# Mutations in a nanobody directed at a DUF2867 protein

The target is a DUF2867 domain-containing protein from Pseudomonadota.

Target sequence: MNTPTAVAPPAGSRIALRLEGADFHDAWAIDAAEPSLSALGQFLKSARATPRWVDACMTLRNRAVQLVGLKNLGELSGIHPARPDADYRPGERVGIFTLFENTPDEVLLGDRDKHLDVVVSVHCARPAGQPVRVTVTTVVHTKNRLGRLYMLPVRPMHKLIAPSVLRAIGA

Starting nanobody, numbered sequentially rather than by an antibody scheme: QLQLVESGGGLVQAGGSLRLSCTASGSTRSMGWFRQGPGKEREFVAVIYVRSGKTYYVDSVKGRFTISRDNAKNTLYLQMNSLKSEDTAVYYCAALAERNGFPYPYWGKGTRVTVSS

Predicted starting complex, target first:
Amino acid sequence: MNTPTAVAPPAGSRIALRLEGADFHDAWAIDAAEPSLSALGQFLKSARATPRWVDACMTLRNRAVQLVGLKNLGELSGIHPARPDADYRPGERVGIFTLFENTPDEVLLGDRDKHLDVVVSVHCARPAGQPVRVTVTTVVHTKNRLGRLYMLPVRPMHKLIAPSVLRAIGA
Amino acid sequence: QLQLVESGGGLVQAGGSLRLSCTASGSTRSMGWFRQGPGKEREFVAVIYVRSGKTYYVDSVKGRFTISRDNAKNTLYLQMNSLKSEDTAVYYCAALAERNGFPYPYWGKGTRVTVSS
């Protein structure tokens, strides 16, 4: 019942400005097990609980991309375990991403690289008397051929990784 | 450095209509309207994508608001019909510039809309 579901990006999300022309986007939603967490809190929960196989994929990715000049992003789970959500300011690194916007109901994170840009939105819908619905939307814009080539294996892997990481929000 | 200038806000009775305008100083990839009600976070209202012409709206305004754009004037519009008291907010124009607009959209200063009963 609390299984990640592939969905359209939320209509109320600030990610809407970035959707057109994207080389890739998808969104996954789940009901939050901890509805009181902020959007950033939900993101941090998922990042801290990242499955070991996902971290291994990121390690392999990081080693492979250094050969061709892409950034080493670090580990998806490399987040300070005790730092309060409210202490994070736009411009700071949060795991593999830079924090762009931080509001209670939506956080935007991402990375700008010479080969591609990525933005991730974590959006919390809080309808009265219903579970808090968390939707994670990922949007990628490639800038050159290497970025497009990188996305070839990433597209199918993202369909496996995104729901796996998102499950933590529902646990 | 894209500049966005909003106009058209004001006081209107419930059930009435208002048309907001936003003029951009340069080329854009997407333009949209966001609003911030009293004591609330800024929320999405509508977006239009310049290349495709596609539009999207938040559910609460579908059928009442229409976003459109005049390419020759670089001007974004929001036609707001059947206004309700919950539509009271400062309305902000937002845009991604055609070049170098990621990750931060440009924002206008906002125009206040007050819907009285």

All structures and outcomes described here are computational predictions, and none has been checked by experiment.

## Trial 1: Y49F, S52K, A94P and Y104R

In the binder's second loop, CDR2, Y49 hydrogen-bonds to the backbone of target A16 and rests against target E20, which S52 also engages. In CDR3, A94 grazes target L17 and Y104 lies against target F100. Mutating all four is predicted to weaken binding, so the starting design remains the reference. The variant cannot be placed reliably; losing the Y49 hydroxyl is one of several possible causes.

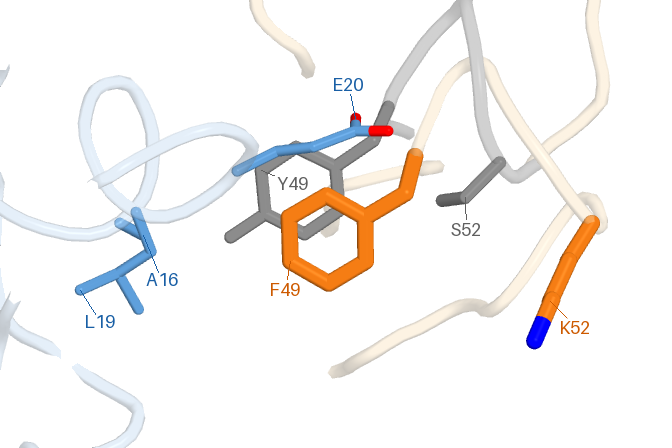
Y49F and S52K overlaid on the reference pose near target A16, L19 and E20, with old side chains gray, new ones orange and target residues blue. In every panel, a dashed line is a polar contact in that particular model; a bond that most other predictions lack is treated as absent in the text.

## Trial 2: R29Q and Y49D

Glutamine replaces R29 of CDR1, a hydrogen-bond partner of target H141, while aspartate replaces Y49 beside target A16 and E20. The pair ranks worse, and its binding mode is uncertain. Aspartate may be repelled by target E20, although its effect is not isolated.

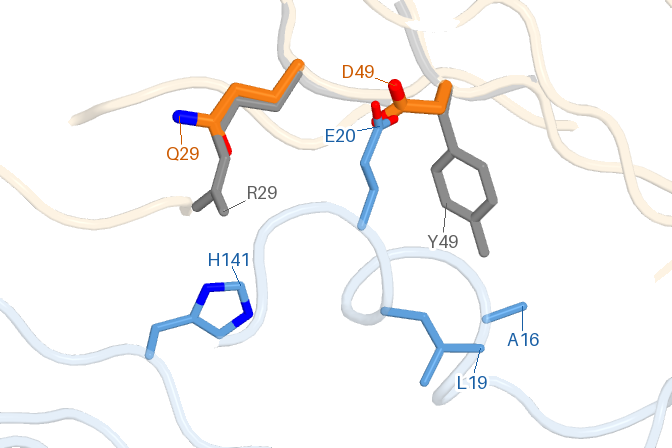
Y49D and R29Q overlaid near target A16, E20 and H141.

## Trial 3: S30M, M31Q, F102M and Y104L

Binder S30 hydrogen-bonds to the backbone of target L17, a residue that M31 only brushes. F102 contacts target R18, D117 and V119, and Y104 meets target F100. Together the mutations are expected to reduce affinity. No dependable pose emerges, so crowding at position 30 and the loss of two aromatic rings remain tentative explanations.

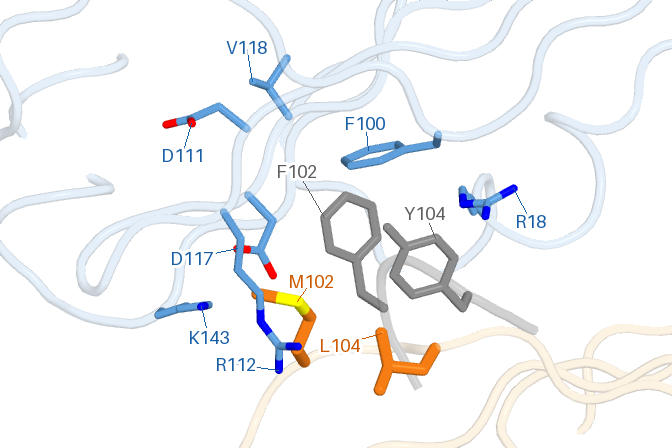
F102M and Y104L overlaid near target R18, F100 and D117.

## Trial 4: P105V

P105, late in the binder's CDR3, sits against target L17. Valine ranks better and enters the reference. It keeps that contact, while binder F102 gains one with target F100. Removing proline's backbone constraint may let the loop settle while preserving a nonpolar partner for the leucine.

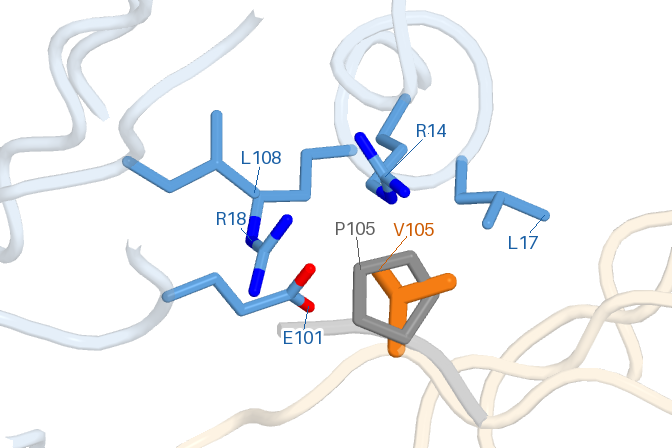
P105V with target R14, L17 and R18.

## Trial 5: R29Y

In the current reference, binder R29 has no persistent partner. Tyrosine here is predicted to weaken binding. Y29 lies against target E20 and bonds to its backbone, and binder Y49 and R99 gain bonds to the target backbone, but binder G101 loses its backbone bond to target R112. That loss may outweigh the gains, though the contacts do not clearly explain the result.

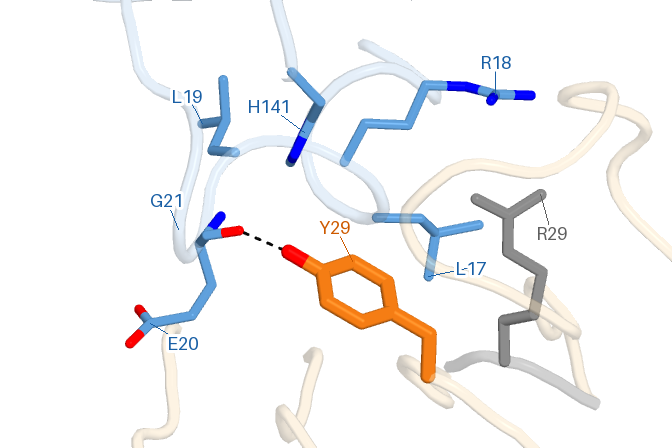
R29Y with target L19, E20, G21 and H141.

## Trial 6: P103Y

Binder P103 hydrogen-bonds through its backbone to target R18 and leans on target R112. The tyrosine variant ranks worse. Y103 only skims both arginines, suggesting that this version of CDR3 cannot accommodate the larger ring and keep its hold.

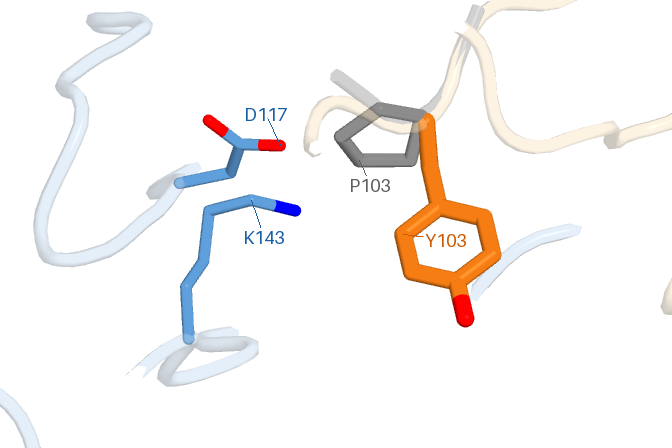
P103Y with target D117 and K143.

## Trial 7: V50R, S52D, F102N and Y104D

Binder V50 has no stable contact, S52 bonds to target E20, F102 rests on target F100, and Y104 lightly touches target R18, P90 and F100. The combination is expected to enhance affinity, and all four mutations are carried forward.

The pose shifts. D104 forms salt bridges with target R18 and R112, N102 bonds to target K143, and the R50 backbone bonds to target E20, while D52 has no lasting partner. Binder R29 and S30 also gain contacts. Polar and acidic side chains plausibly suit this basic patch better than aromatic ones, but this trial alone cannot apportion credit.

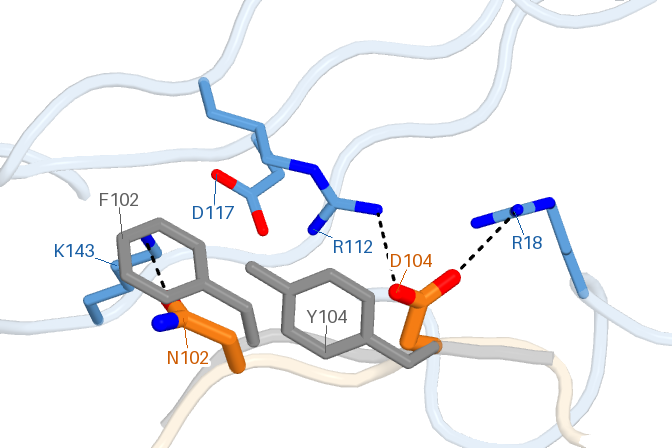
F102N and Y104D with target R18, R112, D117 and K143.

## Trial 8: R50Y

Binder R50 engages target E20 through its backbone. Substituting tyrosine is expected to reduce affinity. The backbone bond survives, but binder D52 now lies close to the similarly charged target E20. Arginine may therefore help by offsetting the neighbouring negative charges.

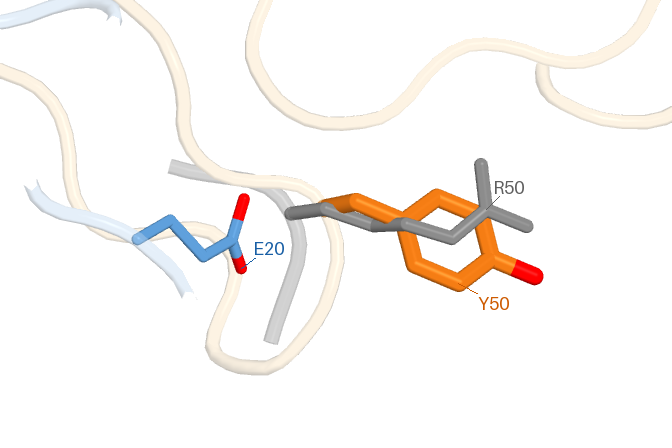
R50Y with target E20.

## Trial 9: R29E, S30E, Y49V and D104W

Between them, binder R29, S30 and Y49 hydrogen-bond to target A16, L17, E20 and H141, while D104 pairs with target R18 and R112. With all four replaced, the design ranks far worse and has no credible placement. The mutations remove the salt-bridging carboxylate and introduce two acids near target E20, either of which could contribute.

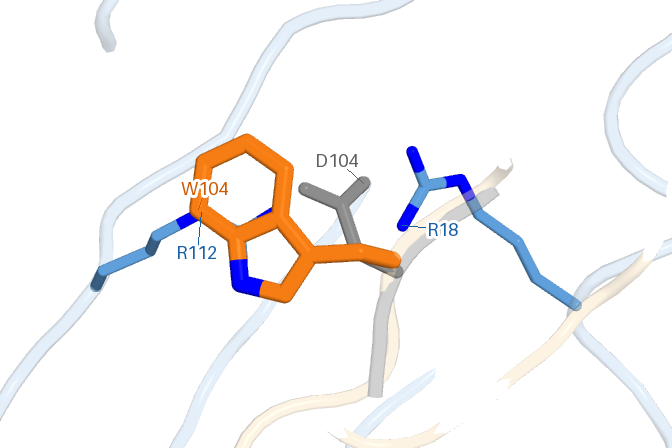
D104W overlaid near target R18 and R112.

## Trial 10: Y49L and G101L

Leucines replace binder Y49, which contacts target A16 and E20, and G101, which just reaches target K143. The change is predicted to weaken binding greatly, and the pose is unresolved. Leucine cannot supply the tyrosine's hydrogen bond, and it may also restrict a CDR3 turn that relies on glycine.

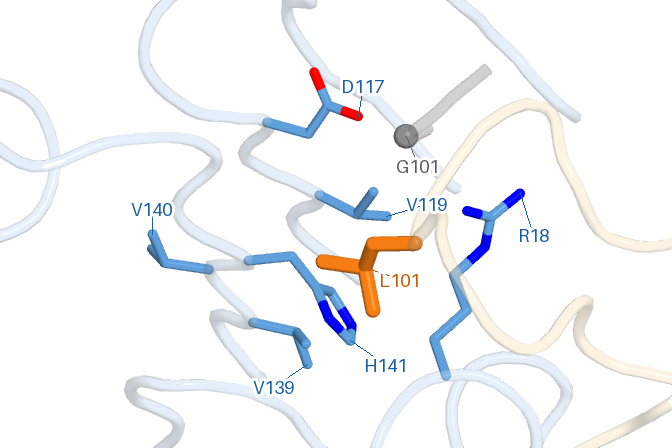
G101L overlaid near target R18, D117 and H141.

## Trial 11: Y49I and G101T

The same binder positions, facing target A16 and E20 and target K143 respectively, now receive β-branched residues. This variant also ranks far worse, without a trustworthy pose. A need for the tyrosine, the glycine or both would account for the two trials.

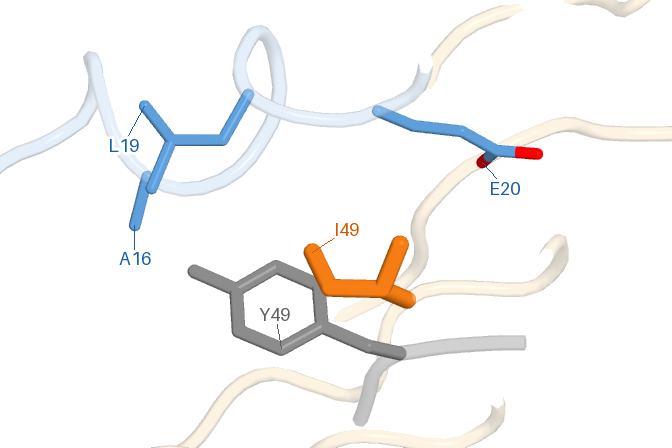
Y49I with target A16, L19 and E20.

## Trial 12: D104Y

Binder D104, salt-bridged to target R18 and R112, reverts to its original tyrosine. The reversion is expected to reduce affinity. Y104 finds no consistent partner, and binder P103 and V105 lose contact with target H141 and R18 respectively. This single mutation supports the inference that the aspartate helps anchor CDR3 through charge pairing.

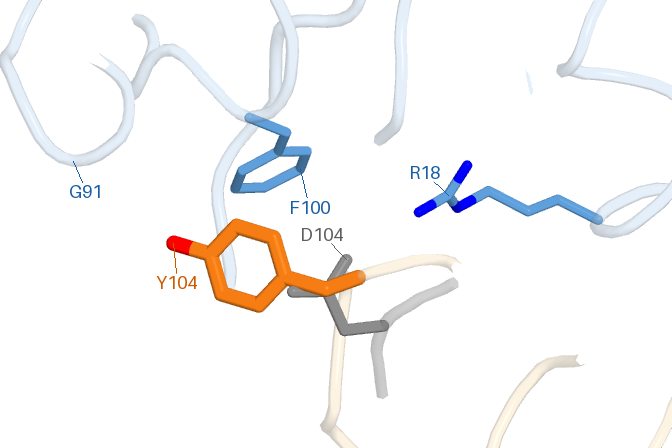
D104Y with target R18, G91 and F100.

## Trial 13: R29Y and P103Y

Binder R29 now bonds to target H141 and the E20 backbone, and P103 rests against target H141. Two tyrosines are predicted to strengthen binding, and both join the reference. Y29 lies along target E20, while Y103 keeps the H141 contact and makes backbone hydrogen bonds to target R18, R112 and D117.

Each mutation ranks worse alone on the earlier reference. The pose adopted in trial 7 may make room for them, although cooperation between the two cannot be excluded.

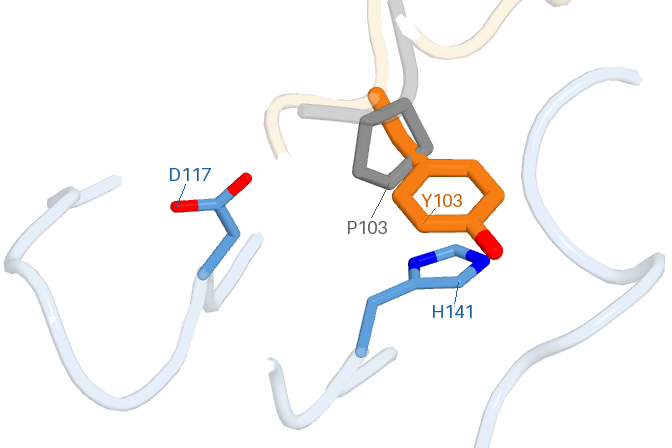
P103Y with target D117 and H141.

## Trial 14: R50V, N102F, D104Y and V105P

Four binder residues return to their starting identities: R50, bonded to target E20; N102, bonded to target K143; D104, paired with target R112; and V105, against target L17 and R18. A large reduction in affinity is expected, and no pose is well supported. These residues appear to matter collectively, perhaps partly by positioning binder Y103.

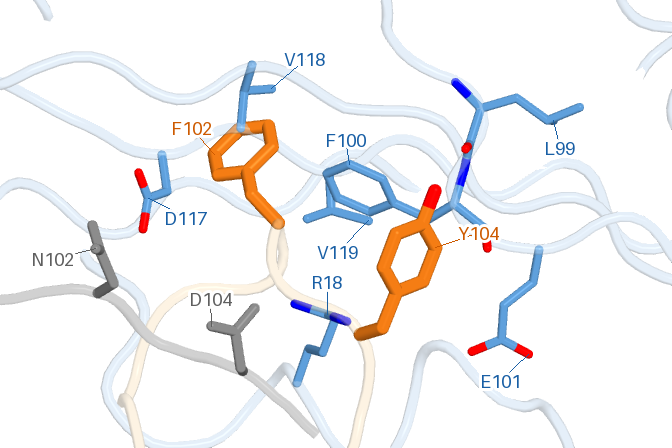
N102F and D104Y overlaid near target R18, F100 and D117.

## Trial 15: S30Y

Binder S30 nestles against target L17, bonds to its backbone, and uses its own backbone to engage target E20. Tyrosine ranks far worse, leaving the binder's position uncertain. The ring is probably too large for a site where serine's short hydroxyl reaches the target main chain.

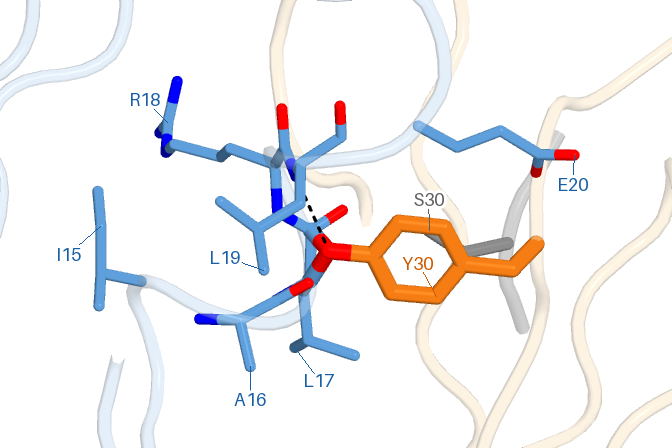
S30Y with target A16, L17, R18 and E20.

## Trial 16: V47L

V47, in the binder framework just before CDR2, makes only marginal contact with target L17. Leucine is expected to enhance affinity and is retained. L47 fits against target A16 and L17, suggesting that its extra length fills a gap. Binder W107 gains contact with target R14, while binder R42 loses its backbone bond to that arginine and sits near its like charge, an apparently tolerable cost.

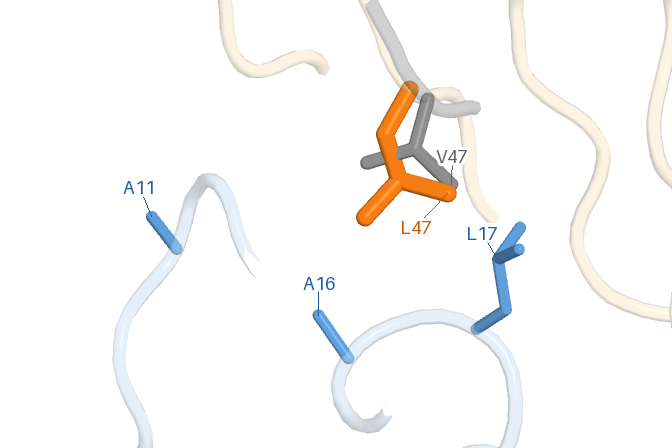
V47L with target A11, A16 and L17.

## Trial 17: V105M

Binder V105 lies against target L17 and R18. Methionine leaves predicted affinity essentially unchanged, so valine stays. M105 touches the same residues, implying that additional nonpolar length offers little here.

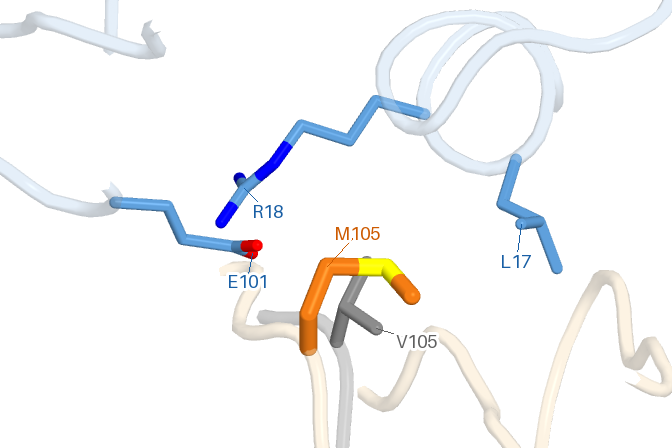
V105M with target L17, R18 and E101.

## Trial 18: G32A and L96Y

Binder G32, just after CDR1, scarcely reaches target L17, while L96 in CDR3 contacts target L17 and R18. The double mutant ranks about level with the reference and is not adopted. A32 meets target L17, and Y96 adds hydrogen bonds to target H141 and the R18 backbone. Binder Y103, however, loses its backbone bond to target R18, which may cancel those gains.

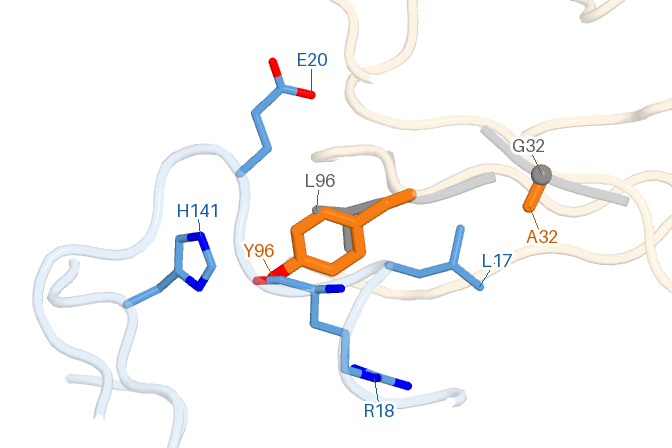
L96Y and G32A with target L17, R18, E20 and H141.

## The resulting design

The best design is that of trial 16, which ranks far better than the start. It carries R29Y, V47L, V50R, S52D, F102N, P103Y, Y104D and P105V.

Final sequence: QLQLVESGGGLVQAGGSLRLSCTASGSTYSMGWFRQGPGKEREFVALIYRRDGKTYYVDSVKGRFTISRDNAKNTLYLQMNSLKSEDTAVYYCAALAERNGNYDVYWGKGTRVTVSS

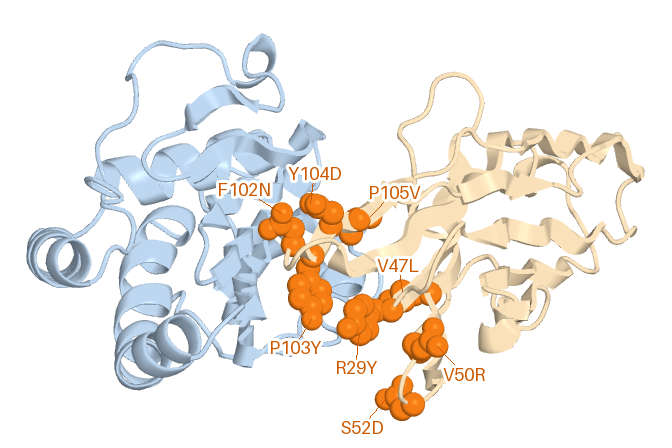
The final complex, with the target pale blue, the binder pale orange and side chains that differ from the start as orange spheres.

## What the target asks of a binder

The predictions favor a nonpolar cradle around L17 in the target's helix, supplied by binder F34, L47, L96 and V105. Leucine is preferred to valine at position 47, and either valine or methionine suits 105. Alongside, a small S30 and the Y49 hydroxyl bond to the helix backbone, while binder Y29, R50 and R51 meet target E20. Arginine is favored over tyrosine at 50, possibly for its charge.

At the target's basic patch, the predictions favor polar contacts from CDR3: an acid at 104 for target R112, asparagine at 102 for target K143, and backbone bonds from 103 to target R18, R112 and D117. Tyrosines at 29 and 103 show a benefit only when introduced together in the shifted pose.

The changes to avoid are bulk at binder position 30, an aromatic residue in place of D104, and probably replacement of Y49 or G101, although neither is tested alone. Additional contacts do not reliably improve predicted binding when an existing CDR3 backbone bond is lost in exchange.